Target, an anti-anti-sigma factor from a Gammaproteobacteria bacterium: MKANSEERMQVSPSIDFRKDEQGMYIRIRGHFDFNLHSDFKELLKKAKDSSTAKCTIDLGTTEDLDSSALGMLLLLRDAVGGEKSNVAIINSKPEIKAILNMANFEKMFHIS

Starting antibody Fv: VH: EVQLVESGGGLVQPGGSLRLSCAASGYNISTYETNWVRQAPGKGLEWMGWIRAYDPRIIYADSVKGRFTFSLDTSKSTAYLQMNSLRAEDTAVYYCARSDLPGDFDYWGQGTLVTVSS VL: DIQMTQSPSSLSASVGDRVTITCKASQNIYKELAWYQQKPGKAPKALIYSAKSLESGVPYRFSGSGSGTDFTLTISSLQPEDFATYYCQQLYSTPLTFGQGTKVEIK

Here is the predicted structure of the unmutated complex.
């Protein structure tokens, strides 16, 4: 569903994807928890189709995340190459960045 | 209300330069992609590329890469298209359009005509 | 690059007819397809996003279907104001390519 520019900040949680010559861009809006599981499985299919490209995960519109979200992020990293992957997490709010740091995600992702 | 307005079109000689503006209102230009699309007389739509601030990124179509440059002035809510080394085949109506994900180009400007001729 | 091929290039139909326009992508674009209407001298207007979702203010006689590589725009009962050129566009991967267009003429 699409809304005008101001109302989109109030819409249901979602996962956005676009691919370009610099890699894939993924944006996660709202509550990043198990309710996004089905959408995330679709994302994994798209990511596997693009697995050699740089992957950017934008959490700037992510309101919170839980342990299932952390697991989903790890699955995404695996889908795009695992230890050989180039995965960045950008724009995280301070609360989310703290959670990512506590989970040692900076050892597996480029976090900024 | 969301609105985009292109300006700066006109007649220019081959090899010349021209700068187009896309003034955006009713939304935050920094949180959307701003696309440039052109349409030669009697022809279809050609995507030329986009600029976005939030990760940030600029992508050019091959047909304009190296000759055209996109930029944003977010304080003026305006996108710019700098066109250099213009050729006759660049003659077209130039549109700016915004997009977000998941997409279409939901708002378009009215277009501005660029004519490249001796 | 992903090529988008529309069929037919043009068609003529009567008011009230059901009109079907197809768009084929050269590779899987999932549901990342939009449809636009363009009337002479005007900017394109968005009709459908994400293959099937109707834009705000677009009459219900317009509908989209398909996924993957094969997509269809349907006008269930053609009206005089539907005379226009229609474009599909993929938004899965840059360049965000358009189809070549389909001109719909009212008999």

The site centered on the target's strand from Asp16 to Asp20. The binder's heavy chain (HC) met Arg18, Tyr25, Arg27 and Arg29, while its light chain (LC) paired with the Lys19 backbone and reached helix residues Lys46 and Asp49. Both chains touched Lys2.

Residues marked HC or LC are the binder's, and unmarked ones are the target's. Numbering is sequential along each chain. All structures here were modeled, and every binding outcome is a prediction, not a measurement. Each variant was built on and compared with the template, the best design up to that point.

## Variant 1

HC T31V and LC Y30L changed the first CDR of each chain. HC Thr31 had grazed Arg27, while LC Tyr30 had packed on Lys46 and hydrogen-bonded to Asp49. Predicted binding was much weaker, and no reliable pose emerged. Leucine cannot donate that hydrogen bond, a plausible cost, though the two substitutions were not separated.

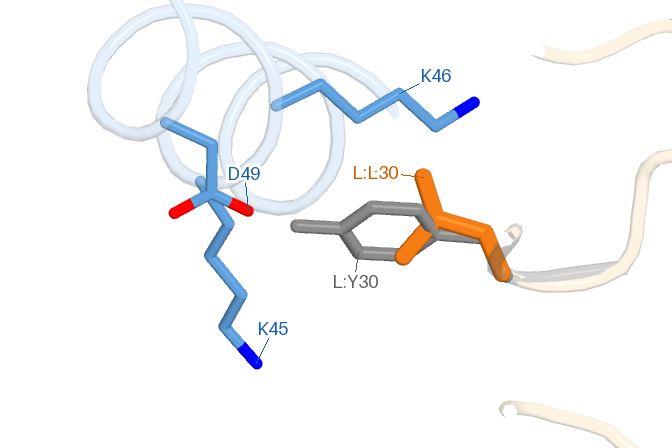
LC Y30L on the template's pose near Lys45, Lys46 and Asp49, with the old side chain gray, the new one orange and target residues blue. Here and below, any dashes link polar atoms that lie close in one sampled model; the text follows the consensus of the predictions, so the two can differ.

## Variant 2

HC Y32I/G103N came with LC T94A. HC Tyr32 had brushed Ser5 and Arg8, HC Gly103 had no steady contact, and LC Thr94 had bonded backbone to backbone with Lys19 and packed on Asp20. The predicted effect was strongly positive, and all three entered the template.

LC Ala94 kept both contacts, HC Ile32 made no steady ones, and HC Asn103 just reached Arg18. HC Trp50 now packed on Arg18, and HC Ser99 hydrogen-bonded to it. A closer fit around this arginine may explain the gain.

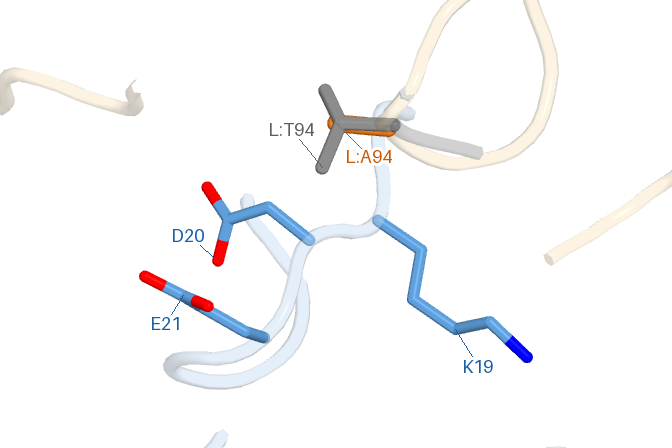
LC T94A beside Lys19, Asp20 and Glu21.

## Variant 3

HC Y54L/R57K altered CDR-H2. HC Tyr54 had packed on Tyr25 and made a backbone hydrogen bond with Asn91; HC Arg57 had packed on Asp20 and Gln22, salt-bridging the former. The variant underperformed in silico.

HC Lys57 kept the bridge, but HC Leu54 only skimmed Asp58 and Asn91. The pose shifted, and HC Trp50 and HC Ser99 lost Arg18. Looser seating of the loop probably contributed.

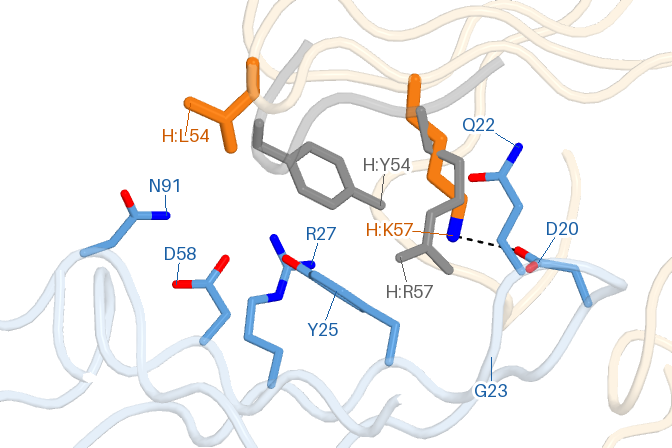
HC Y54L/R57K among Asp20, Gln22, Tyr25, Asp58 and Asn91.

## Variant 4

In HC I58Y/D104E, the replaced isoleucine had lightly touched Gln22, and the aspartate had formed a salt bridge with Lys2. The pair was predicted to be highly damaging. HC Glu104 retained the bridge and HC Tyr58 had no steady contact, changes too small to explain the result.

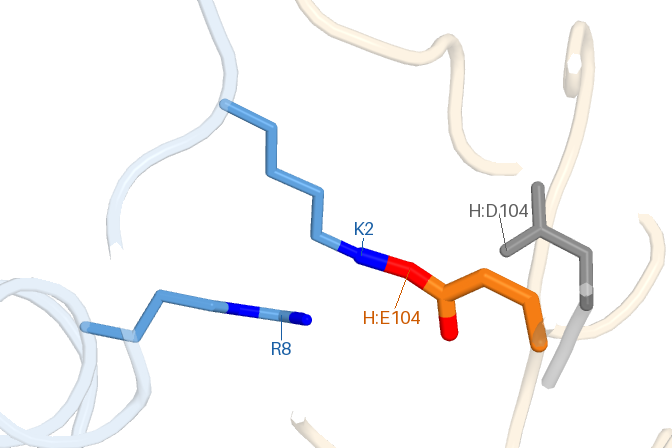
HC D104E with Lys2 and Arg8.

## Variant 5

HC L101F/D106F put two phenylalanines into CDR-H3. HC Leu101 had packed against Asp16, Arg18 and Tyr25, and HC Asp106 had salt-bridged Lys2 and Arg8. This design was predicted to bind far worse, and its placement was uncertain. A rigid ring may have crowded the leucine's niche, while the other substitution removed a charge suited to two basic neighbors.

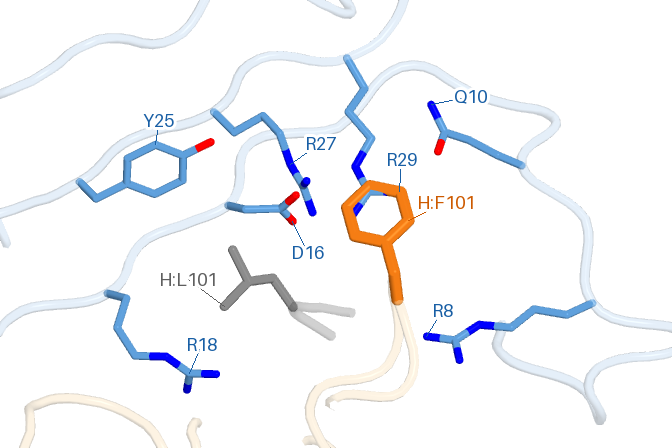
HC L101F on the template's pose, near Asp16, Arg18, Tyr25, Arg27 and Arg29.

## Variant 6

HC P102R was combined with LC Y49S/L91A. HC Pro102 and LC Tyr49 had rested on Lys2, and LC Leu91 had held Arg18 through packing and a backbone hydrogen bond. The predicted effect was strongly negative.

HC Arg102 gained a salt bridge with Asp16, but neither smaller LC residue kept a steady contact. In the shifted pose, HC Tyr54 left Tyr25 and Asn91, and HC Arg57 approached the like-charged Arg18. The new ion pair apparently could not offset these changes.

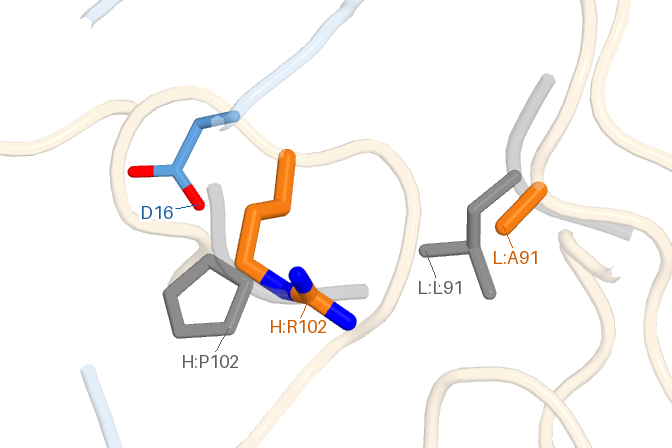
HC P102R and LC L91A with Asp16, the old binder overlaid on the new pose.

## Variant 7

HC Y54V and LC Y49L replaced two tyrosines, the first contacting Tyr25 and Asn91, the second Lys2. Predicted binding was weaker. HC Val54 merely grazed Tyr25, Ile90 and Asn91, and LC Leu49 lost Lys2, although HC Leu101 gained a backbone hydrogen bond with Arg27. Valine may be too short to cover Tyr25, but either substitution could have been responsible.

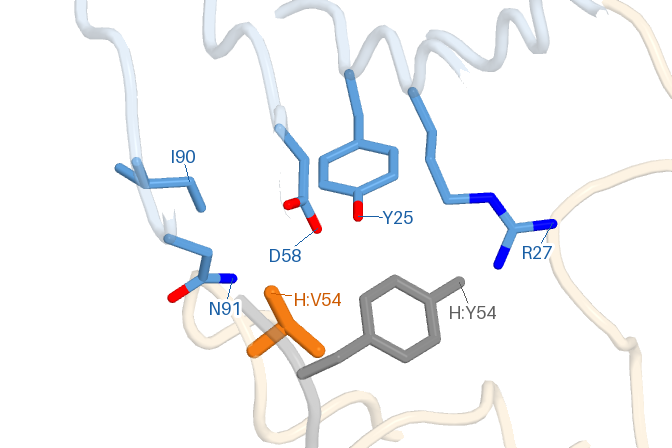
HC Y54V near Tyr25, Ile90 and Asn91.

## Variant 8

HC R57N/L101V and LC Y30D spanned the site. HC Arg57 had engaged Asp20 and Gln22, HC Leu101 had lain against Asp16, Arg18 and Tyr25, and LC Tyr30 had contacted Lys46 and Asp49. In silico, the variant underperformed by a wide margin.

HC Asn57 hydrogen-bonded to Asp20, but HC Val101 and LC Asp30 made only glancing contacts, and LC Leu91 lost its bond to Arg18. The shorter side chains probably left gaps, and Asp49 may have repelled the new aspartate.

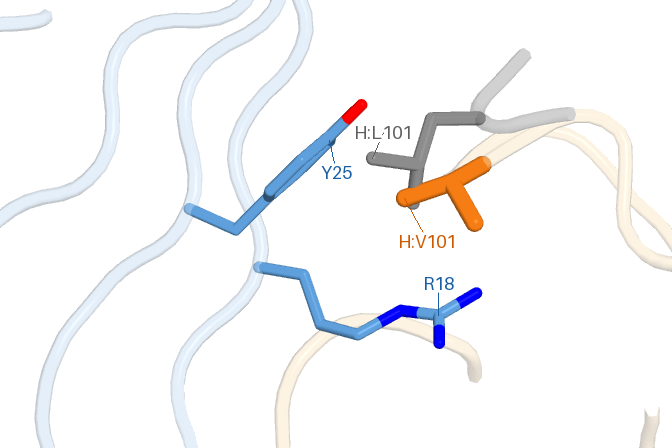
HC L101V with Arg18 and Tyr25, the old binder overlaid on the new pose.

## Variant 9

HC E33Q/D55G/Y107L touched all three heavy-chain CDRs. HC Glu33 had salt-bridged Arg18, HC Asp55 had packed on Tyr25, and HC Tyr107 had no steady contact. The combination was predicted to be severely damaging and gave no dependable pose. Neutralizing the partner of Arg18 was a likely cost, and glycine may also have loosened CDR-H2.

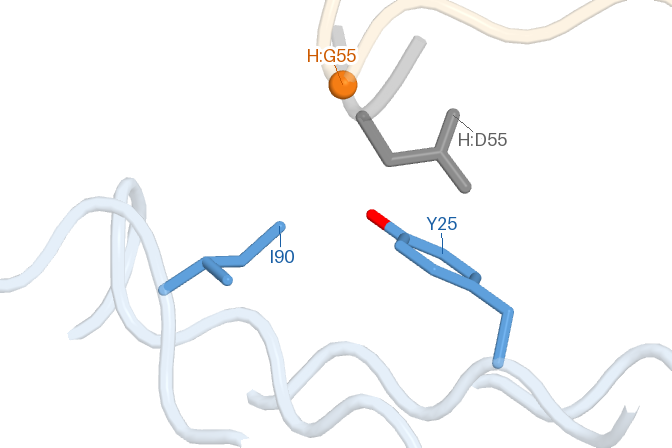
HC D55G on the template's pose, beside Tyr25 and Ile90.

## Variant 10

HC Y54Q/R57N introduced amides where tyrosine had contacted Tyr25 and Asn91, and arginine had contacted Asp20 and Gln22. It outperformed the template in silico and replaced it.

HC Gln54 preserved the packing and backbone bond, while HC Asn57 traded the salt bridge for hydrogen bonds to Asp20 and Gln22. LC Leu96 lost its packing on Arg18. A compact, neutral amide may suit this polar turn, which would place variant 8's loss mainly on its other substitutions.

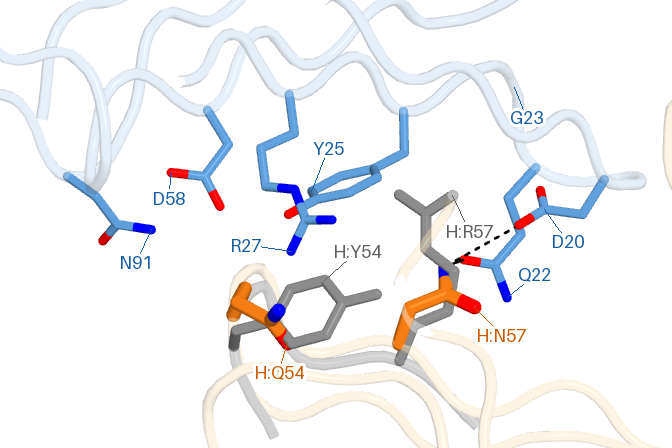
HC Y54Q/R57N among Asp20, Gln22, Tyr25 and Asn91.

## Variant 11

HC I59N and LC A94L flanked Asp20. Both old residues had packed on it, with HC Ile59 also touching Gln22 and LC Ala94 bonding to the Lys19 backbone. Predicted binding was far weaker, with no convincing pose. Leucine may have crowded the backbone pairing, or asparagine may have offered too little nonpolar surface.

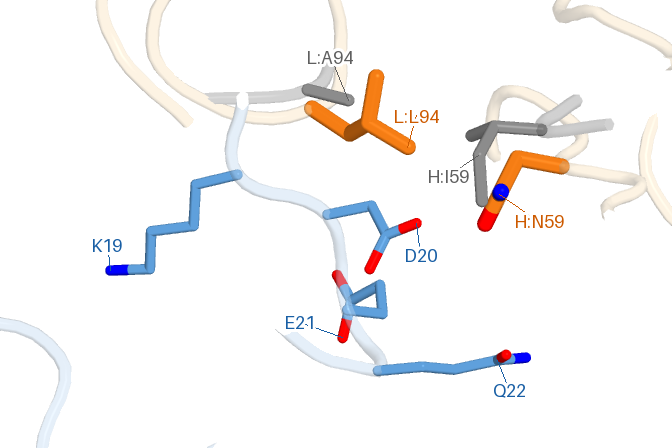
LC A94L and HC I59N near Lys19, Asp20, Glu21 and Gln22.

## Variant 12

LC E55Q/L91Y/A94T included a return to the starting threonine. LC Glu55 had salt-bridged Lys2, LC Leu91 had made a backbone bond with Arg18, and LC Ala94 had contacted Lys19 and Asp20. The variant was predicted to bind much worse.

LC Thr94 kept those contacts, but LC Gln55 lost Lys2 and LC Tyr91 scarcely reached Arg18. The pose moved, costing CDR-H2 contacts with Asp20, Tyr25 and Asn91. The bulkier tyrosine may have displaced the binder.

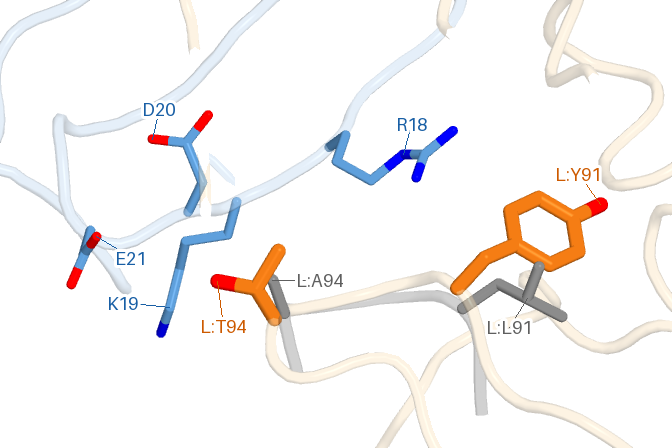
LC L91Y/A94T along Arg18, Lys19, Asp20 and Glu21.

## Variant 13

HC Q54L/D104E replaced the glutamine contacting Tyr25 and Asn91 and the aspartate bridging Lys2. The pair was predicted to be tolerated, with essentially no change, and the template stayed.

HC Leu54 kept both contacts, unlike in variant 3, so its fit seemed to depend on its neighbors. HC Glu104, HC Asp106 and LC Glu55 lost Lys2, while HC Pro102 and LC Leu96 gained contacts with Arg18, perhaps compensating. In hindsight, HC I58Y became the likelier liability in variant 4, though the templates differed.

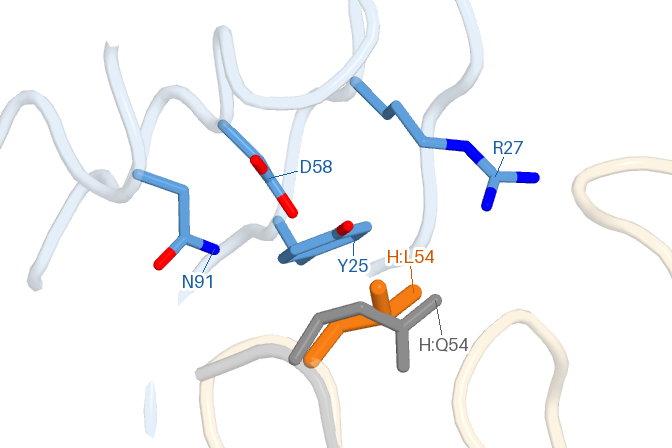
HC Q54L with Tyr25, Arg27, Asp58 and Asn91.

## Variant 14

HC Q54M/I58N was joined by LC E32W. HC Gln54 had contacted Tyr25 and Asn91, HC Ile58 had brushed Gln22, and LC Glu32 had salt-bridged Lys46. The predicted effect was sharply negative, and no pose could be trusted. Tryptophan may have fitted poorly beside Lys46, or HC Ile58 may have been supporting its loop.

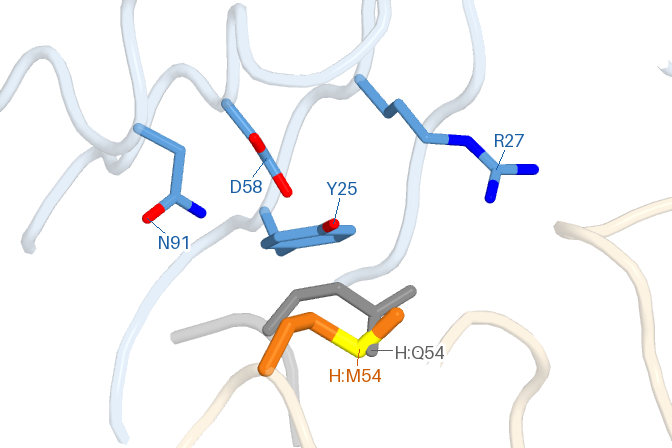
HC Q54M on the template's pose, near Tyr25, Asp58 and Asn91.

## Variant 15

HC Q54W and LC E32Y placed aromatics where glutamine had met Tyr25 and Asn91, and glutamate had paired with Lys46. The combination was predicted to be advantageous and became the template.

HC Trp54 kept the earlier contacts and added hydrogen bonds to Tyr25 and Asp58. LC Tyr32 packed on Phe17 and Lys46 and hydrogen-bonded to the lysine. Offering both a ring and a polar group probably outweighed the costs: HC Asn57 lost its Asp20 bond, LC Glu55 lost packing on Lys2, and HC Arg52 neared the like-charged Arg18.

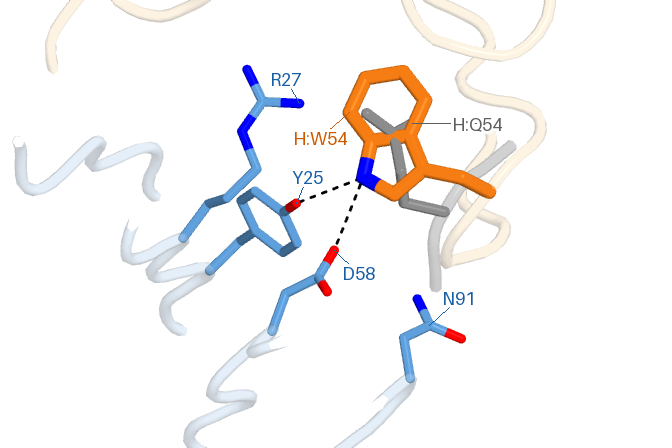
HC Q54W with Tyr25, Arg27, Asp58 and Asn91.

## What the predictions favored

The best design was variant 15, carrying HC Y32I/Y54W/R57N/G103N and LC E32Y/T94A. It had a confidently modeled interface and was predicted to bind far better than the start.

Final Fv: VH: EVQLVESGGGLVQPGGSLRLSCAASGYNISTIETNWVRQAPGKGLEWMGWIRAWDPNIIYADSVKGRFTFSLDTSKSTAYLQMNSLRAEDTAVYYCARSDLPNDFDYWGQGTLVTVSS VL: DIQMTQSPSSLSASVGDRVTITCKASQNIYKYLAWYQQKPGKAPKALIYSAKSLESGVPYRFSGSGSGTDFTLTISSLQPEDFATYYCQQLYSAPLTFGQGTKVEIK

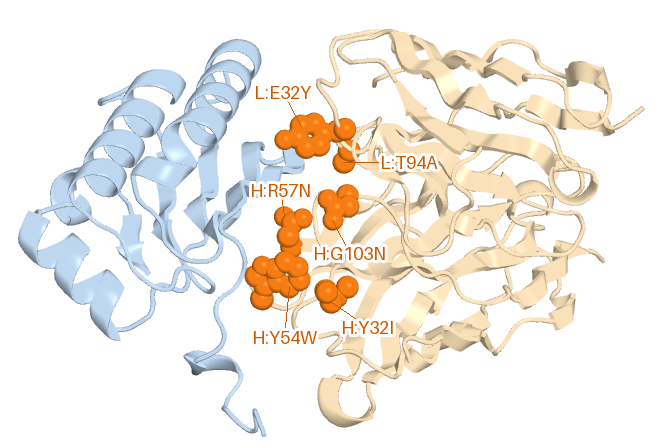
The final complex, with the target pale blue, the binder pale orange and side chains differing from the start as orange spheres.

Because substitutions always came in groups, the preferences at single positions remain inferences. The predictions favored surrounding Arg18 with an acid at HC 33, a hydrogen-bonding serine at HC 99, and packing from HC Trp50, HC Leu101 and LC Leu91. HC Asp100 complemented Arg27 and Arg29, whereas the salt bridges to Lys2 were absent from the final interface.

Elsewhere, they favored a side chain at HC 54 able to cover Tyr25, with tryptophan also bonding to Asp58. The target's Asp20 to Gln22 turn suited an amide at HC 57 and isoleucine at HC 59, with a small residue at LC 94 pairing with the Lys19 backbone. Tyrosines at LC 30, 32 and 92 supplied packing and hydrogen bonds along the Lys46 helix.

The changes to avoid, all from variants with much weaker predicted binding, were resizing HC Leu101 or LC Leu91, neutralizing HC Glu33, replacing LC Tyr30, HC Ile58 or HC Ile59, and adding bulk at LC 94.